The target was a cupin domain-containing protein from Oscillospiraceae.

Target sequence: MTLMCIPVGGDIGVEIHPDTDQCIRVEAGRAIVRMGACKDKLEHCHQLAAGDTVFVPCGTWHNICNVGSSPLKLSSIYVPPHHPRGTIHRTKAEAERAEH

Starting antibody Fv, with each chain numbered sequentially: VH: EVQLVESGGGLVQPGGSLRLSCEASEIIEDGLSMNWVRQAPGKGLEWVSIITPSGWTYYADSVKGRFTISRDNSKNTMYLQMNSLRAEDTAVYYCARPAYEVLFAFWGQGTLVTVSS VL: QSVLTQPPSVSAAPGQKVTISCSGSSSNIGKFHVSWYQQLPGTAPKLLIYDNNKRPSGIPDRFSGSKSGTSATLGITGLQTGDEADYYCGTDDRYSPGEVFGGGTKLTVL

The two are predicted to dock like this:
């Protein structure tokens, strides 16, 4: 599990994880996540708030923007893990949220 | 101190178009989002639109499909293209930018848009 | 109608204290930080309080903010005639496409 804090008015920048799926949960704040097959064409748009989760399939270009008026706090879980061997195993509840 | 100056407001007929500008007095280096907020005469504040550091745009339902926000960072300028204007779009339009971990930390003085026959 | 509820007006004498309430729900004030804005007559809004209770540079400590549950409160002590203004609360809402504001409170200093 990885924790991030994105300042008001900021984003993480466009990125891709070619070998791993990612489950992102908003812990605090409000965000927009955009995703797509091409780096310059992120067609799928999802508004998220605290308590919401989004699943980003491997090989999917994505970005997360803080569109709220408070710091955006995120947690990420990888399936299979983005990190090398020895990363924390996921619970059943986390895996079920990651699929949604 | 950052100063924001809006311009481009005026009187326009329903169905008409206007383009608003917001110039910043200092270079904005952080790649931060910028916003438009409006205030109808005698009414409260209403968020209108945001443009993100990567150039993506989002709108209030009341203006979606009619308004387009854009920015030119080389000129420290944000724009609001307003098409298909309606009487209910009559308002003072403010630009706002973040600081202090707040989305609307600095406000311009506003530009009045009047939509009337 | 505004998503956040504020009293339409409050008044007090110079030197007194007032509070201005802002009532919301679990979808806004209950989840997100609250900001307060002062709008002097004929001027643009100005940030007064952020992150529920913090003051930007230049705002005197007689302005204070607090949040409890789904409500927020702006406190002003030592009232001055220059404090006559409209005051707005604002925050995020999980169901709105953008920021939501209270309807505003007109402060009169008598």
């Amino acid at each position: 599990m990885t924790l991030m804090c994105i300042p008001v008015g900021g984003d993480i920048g466009v990125e891709i994880h070619p070998d791993t799926d990612q489950c992102i949960r908003v812990e605090a704040g409000r965000a927009i996540v955009r995703m797509g097959a091409c780096k310059d064409k992120l067609e799928h748009c999802h508004q998220l708030a605290a308590g919401d989760t989004v699943f980003v399939p491997c090989g999917t270009w994505h970005n997360i923007c803080n569109v709220g008026s408070s710091p955006l706090k995120l947690s990420s879980i990888y399936v299979p893990p983005h990190h090398p061997r020895g990363t924390i195993h996921r619970t059943k509840a986390e895996a079920e949220r990651a699929e949604h | 101190e950052v100063q924001l100056v809006e311009s481009g407001g005026g009187l326009v007929q329903p169905g008409g178009s206007l383009r608003l500008s917001c110039e910043a007095s200092e270079i904005i280096e952080d790649g931060l989002s910028m916003n438009w907020v409006r205030q109808a005469p005698g009414k409260g504040l209403e968020w209108v639109s945001i443009i993100t550091p990567s150039g993506w745009t989002y709108y209030a339902d009341s203006v979606k499909g009619r308004f387009t926000i854009s920015r030119d960072n080389s000129k420290n300028t944000m724009y609001l293209q307003m098409n298909s204007l309606r009487a209910e779009d009559t308002a003072v339009y403010y630009c706002a930018r973040p600081a202090y971990e707040v989305l609307f930390a600095f406000w311009g003085q506003g530009t009045l848009v009047t939509v009337s026959s | 109608q505004s998503v956040l509820t504020q009293p339409p007006s409050v008044s007090a004498a110079p030197g007194q204290k007032v509070t201005i309430s802002c009532s919301g729900s679990s979808s806004n004030i209950g989840k997100f930080h609250v900001s307060w804005y002062q709008q002097l007559p004929g001027t643009a809004p100005k940030l007064l309080i952020y992150d529920n209770n913090k003051r930007p540079s230049g705002i005197p400590d007689r302005f204070s903010g607090s949040k409890s549950g789904t409500s927020a409160t702006l406190g002003i002590t030592g009232l001055q005639t220059g404090d006559e203004a409209d005051y707005y609360c604002g925050t995020d809402d999980r169901y709105s496409p953008g920021e939501v504001f209270g309807g505003g409170t007109k402060l009169t200093v008598l």

All structures and binding effects described here were computed, and none was measured.

Trial 1 changed H to F at position 33 of VL, in CDR-L1, and left the predicted likelihood of binding about the same. Both rings rested against target S70, which suggests that this contact did not need histidine's polar nitrogens. VL F32 gained contact with target R30, while VL R94 lost its hydrogen bond to the backbone of target A50. The starting design remained the template, the best design so far and the basis for the next change.

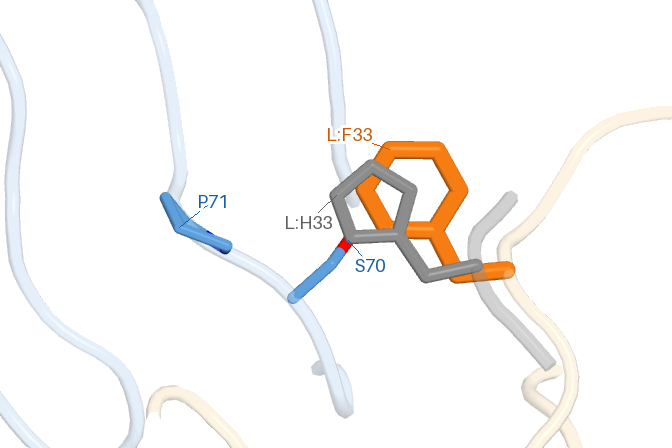
H to F at VL position 33 beside target S70 and P71, with the old side chain in gray, the new one in orange and target residues in blue. Only one of the repeated predictions is pictured each time, with dashes for its possible hydrogen bonds; the text follows the consensus of the predictions, so the two can differ.

Trial 2 changed L to G at position 103 of VH, in CDR-H3, and the model rated the design far less likely to bind. The leucine had lain against target V8 and S69, bridging two loops. With glycine, no reliable complex was predicted, plausibly because that nonpolar bridge was gone. Leucine stayed.

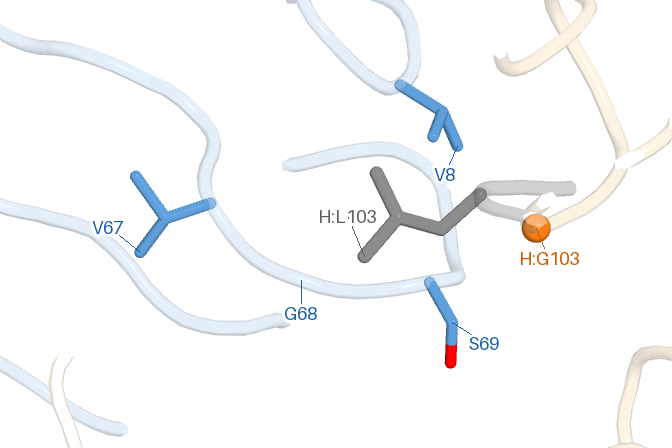
L to G at VH position 103, with target V8, V67, G68 and S69.

Trial 3, P to H at position 98 of VH, made binding far less likely by the model. This CDR-H3 proline had only grazed target V8 and G9, and the histidine variant could not be placed with confidence. Such light contacts did not explain the loss. Proline may have held the loop in shape, or histidine may have been too bulky. The change was dropped.

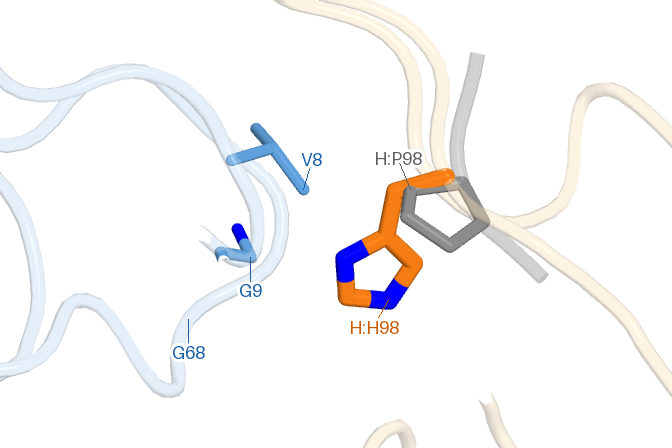
P to H at VH position 98, with target V8, G9 and G68.

Trial 4 changed D to A at position 92 of VL, in CDR-L3, giving a design predicted to be less likely to bind. The aspartate had formed a salt bridge with target R30, lain against G68 and S69, and hydrogen-bonded to the S69 backbone. Alanine only brushed target R30 and Q47, and the antibody shifted. New contacts appeared, including a salt bridge from VL K31 to target D52, but VH S33 lost its hold on target G9 and VH W56 left target N63. The carboxylate probably helped fix the antibody's position, and it was retained.

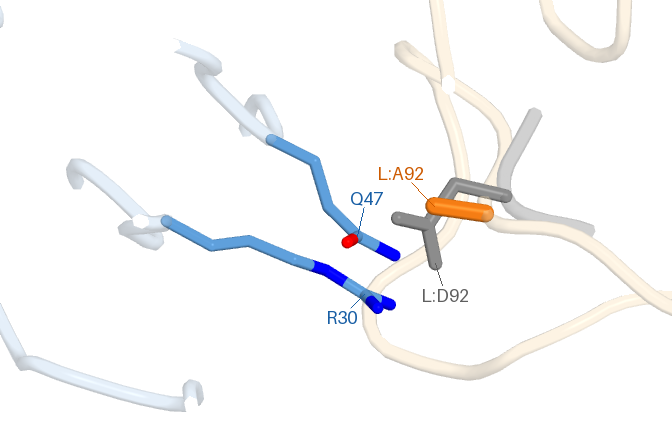
D to A at VL position 92 near target R30 and Q47, with the old binder laid onto the new pose.

Trial 5 changed F to L at position 32 of VL, and the modelled chance of binding fell sharply. The CDR-L1 phenylalanine had sat against target G29, whereas leucine yielded no dependable structure of the complex. Glycine leaves the backbone exposed, and a flat ring may cover such a surface better than a branched side chain. The template kept phenylalanine.

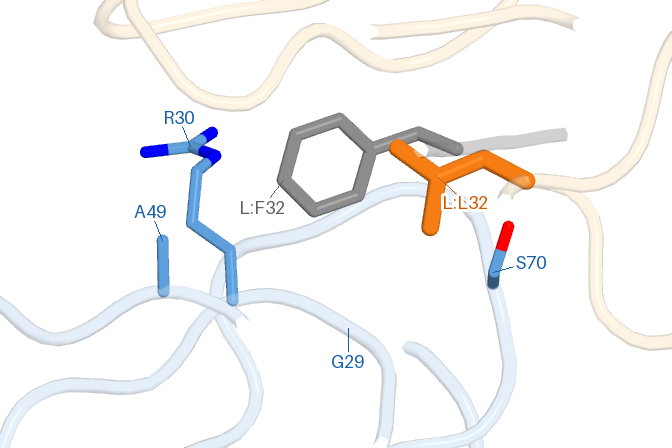
F to L at VL position 32, with target G29, R30, A49 and S70.

After trial 6, L to Q at position 32 of VH, the design was about as likely to bind as the template, by the model. This CDR-H1 leucine had skimmed target V8 and G9, and glutamine skimmed only G9. The bond from VL R94 to target A50 again disappeared. So marginal a contact apparently tolerated a polar side chain, but the change was not adopted.

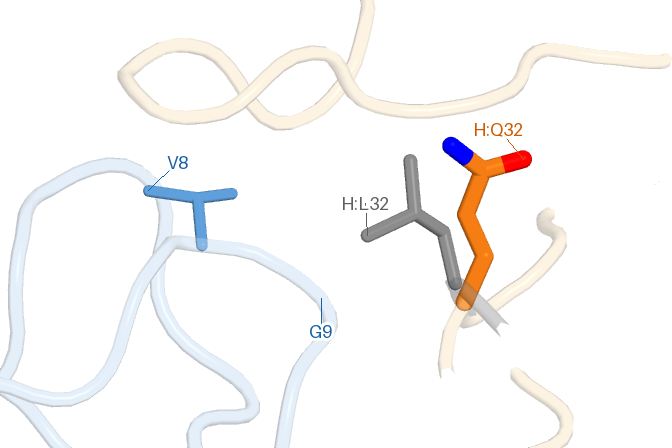
L to Q at VH position 32, with target V8 and G9.

Trial 7 changed L to E at position 103 of VH, which the model judged far less likely to bind. Leucine's contacts with target V8 and S69 gave way to a complex too uncertain to interpret. Glutamate is of similar size, but burying its charge beside a valine would be costly. Together with the glycine result, this suggested a need for nonpolar bulk, and leucine remained.

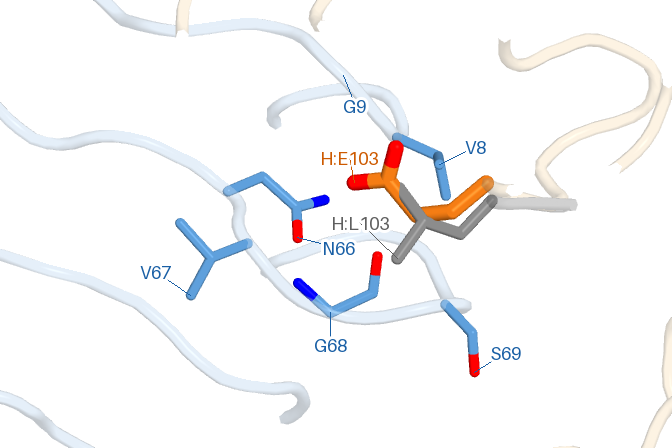
L to E at VH position 103, with target V8, G9 and N66 through S69.

Trial 8, Y in place of L at position 32 of VH, made no real difference to how likely binding was in the model. Tyrosine, like glutamine, made only glancing contact with target G9. VH W56 lost contact with target N63, and VL R94 lost its bond to target A50. The position seemed indifferent to these side chains, and the template was unchanged.

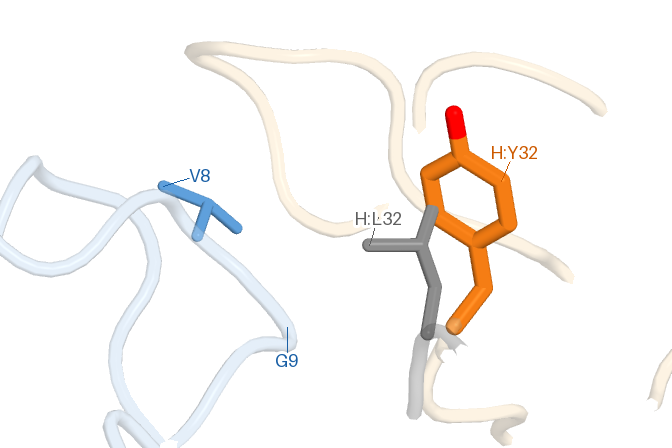
L to Y at VH position 32, with target V8 and G9.

Trial 9 changed Y to K at position 100 of VH, and the design became more likely to bind, by the model. The CDR-H3 tyrosine had made no consistent contact. Lysine lay against target P7, and its backbone hydrogen-bonded to that of V8, although VL R94 lost its bond to target A50. No salt bridge was involved, so the gain probably came from a flexible side chain letting the loop settle against the target. This design became the template.

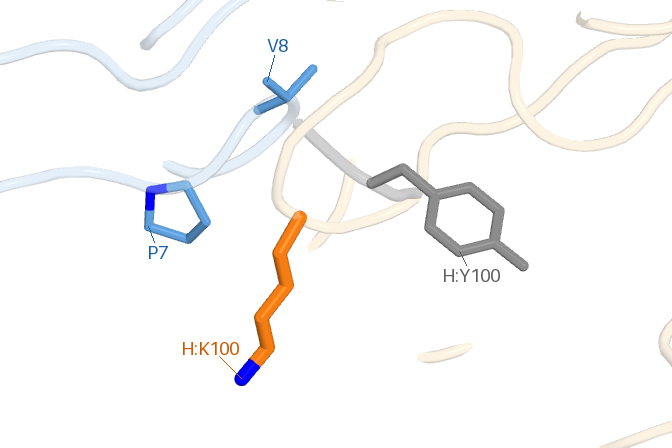
Y to K at VH position 100 near target P7 and V8, with the old binder laid onto the new pose.

Trial 10 changed V to A at position 102 of VH, and the predicted chance of binding held roughly steady. Either residue made only faint contact with target V8 and S69. Unlike the leucine next to it in CDR-H3, this valine seemed to contribute little through its bulk. The change was not carried forward.

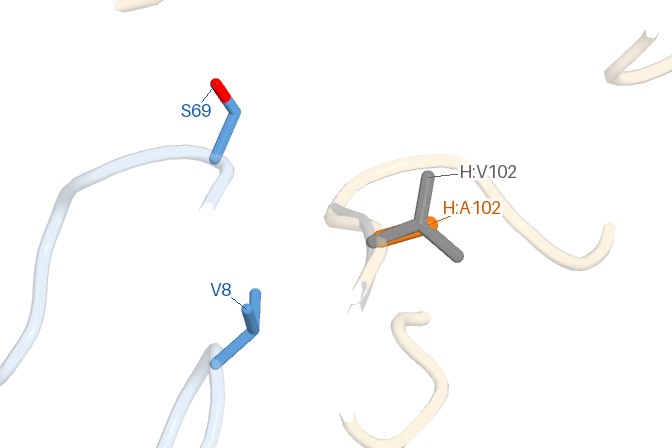
V to A at VH position 102, with target V8 and S69.

With trial 11, A to S at position 99 of VH, the model found binding more likely. Alanine and serine both scarcely reached target V8, so the contacts did not account for the gain. The hydroxyl may have influenced the shape of CDR-H3. S99 joined K100 in the template.

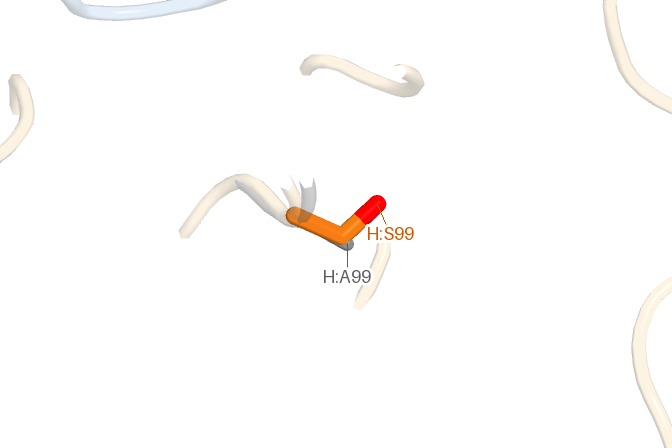
A to S at VH position 99, with the old binder laid onto the new pose and no target residue close enough to be drawn.

Trial 12 changed S to T at position 33 of VH, in CDR-H1, and the design was neither more nor less likely to bind, by the model. Threonine preserved both the close fit against target G9 and the hydrogen bond between their backbones. VH I50 gained contact with target V67, while VH P53 lost target G9 and G10, perhaps an even trade. Serine stayed.

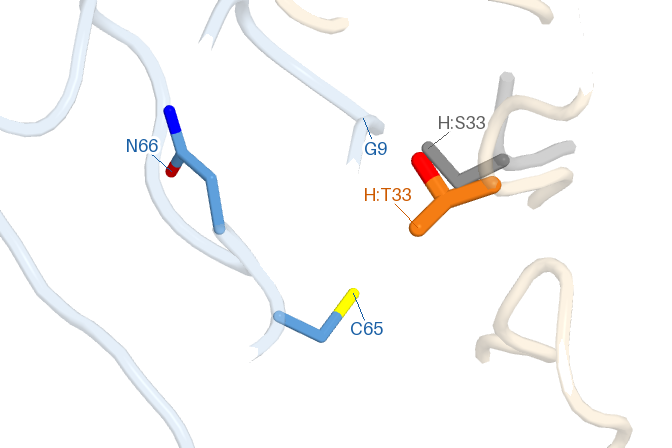
S to T at VH position 33, with target G9, C65 and N66.

Trial 13 changed L to G at position 103 of VH on the current template, lowering the modelled likelihood of binding. This time a complex was predicted, in which the glycine backbone hydrogen-bonded to that of target S69 and VH P98 met target V8. These contacts apparently could not replace leucine's packing against V8 and S69. K100 and S99 may have softened the loss compared with trial 2, but leucine was kept.

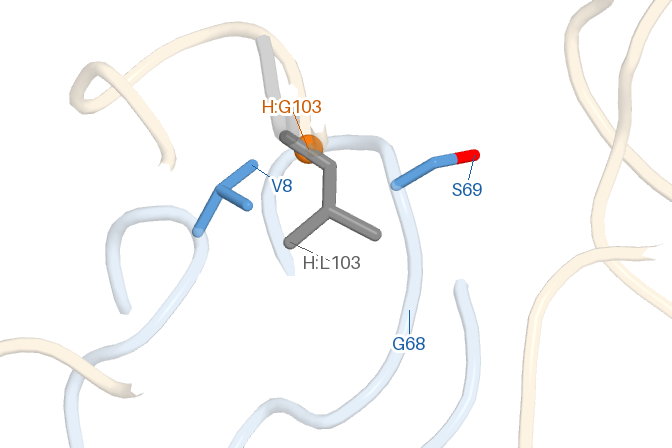
L to G at VH position 103, with target V8, G68 and S69.

Trial 14, S to A at position 33 of VH, left the design less likely to bind, by the model. Alanine kept the contact and backbone hydrogen bond with target G9, and VH P98 gained contact with target V8, so the interface showed no clear cause. Since threonine had been tolerated, the hydroxyl may have mattered, perhaps in supporting the antibody's own loops. The change was discarded.

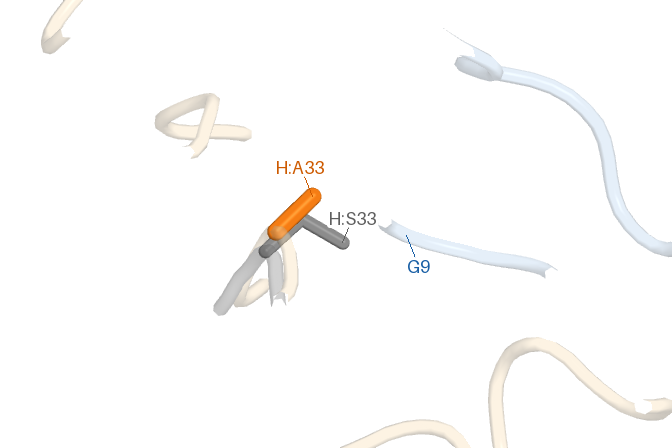
S to A at VH position 33, with target G9.

Trial 15 changed P to I at position 97 of VL, in CDR-L3, and by the model the design was more likely to bind. Proline had offered a backbone hydrogen bond to target R30. Isoleucine instead nestled against target I32, Q47 and V67, a largely nonpolar patch suited to its branched side chain. The backbones of VL D93 and R94 now bonded to target R30, while VL D92 lost its salt bridge to it. The new packing and rearranged loop presumably outweighed that loss, and the change was kept.

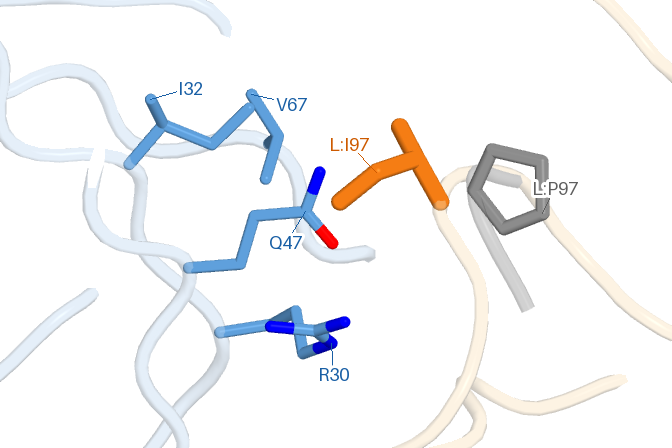
P to I at VL position 97, with target R30, I32, Q47 and V67.

The best design overall carried Y to K at position 100 and A to S at position 99 of VH, plus P to I at position 97 of VL. The model placed it confidently on the target and rated it far more likely to bind than the starting design.

Final sequence: VH: EVQLVESGGGLVQPGGSLRLSCEASEIIEDGLSMNWVRQAPGKGLEWVSIITPSGWTYYADSVKGRFTISRDNSKNTMYLQMNSLRAEDTAVYYCARPSKEVLFAFWGQGTLVTVSS VL: QSVLTQPPSVSAAPGQKVTISCSGSSSNIGKFHVSWYQQLPGTAPKLLIYDNNKRPSGIPDRFSGSKSGTSATLGITGLQTGDEADYYCGTDDRYSIGEVFGGGTKLTVL

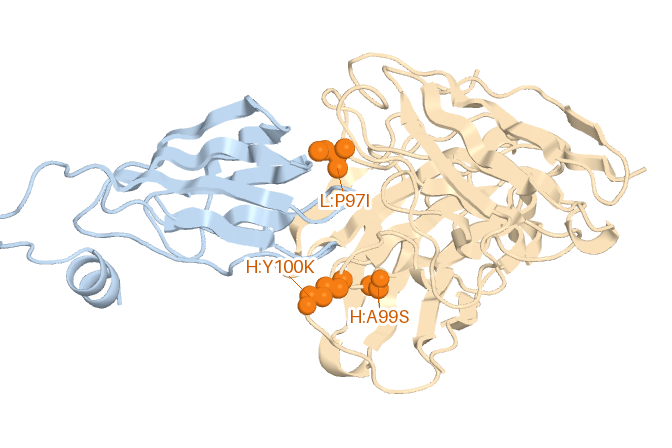
The final complex, with the target in pale blue, the binder in pale orange and the side chains that differ from the start as orange spheres.

The predictions favored a binder that gripped the target's P7 to D11 and V67 to S70 loops along with the neighbouring strands. On the first loop, that meant backbone hydrogen bonds from VH K100 to target V8 and from a small hydroxyl-bearing residue at VH 33 to target G9. Proline at VH 98 and serine at VH 99 were preferred despite little direct contact. Shape and nonpolar bulk were favored at VH L103 against target V8 and S69, at VL I97 against target I32, Q47 and V67, and at VL F32 over target G29. Aspartate suited VL 92, where its hydrogen bonding to target S69 outlasted its salt bridge, and target R30 could be met by the CDR-L3 backbone instead. VH T52, P53, W56 and Y58, and the salt bridge from VL R94 to target D52, also formed part of the interface but were never varied.

VH 32, VH 102 and VL 33 tolerated the changes tried. The model disfavored glycine or glutamate at VH 103, histidine at VH 98, leucine at VL 32, and alanine at either VH 33 or VL 92.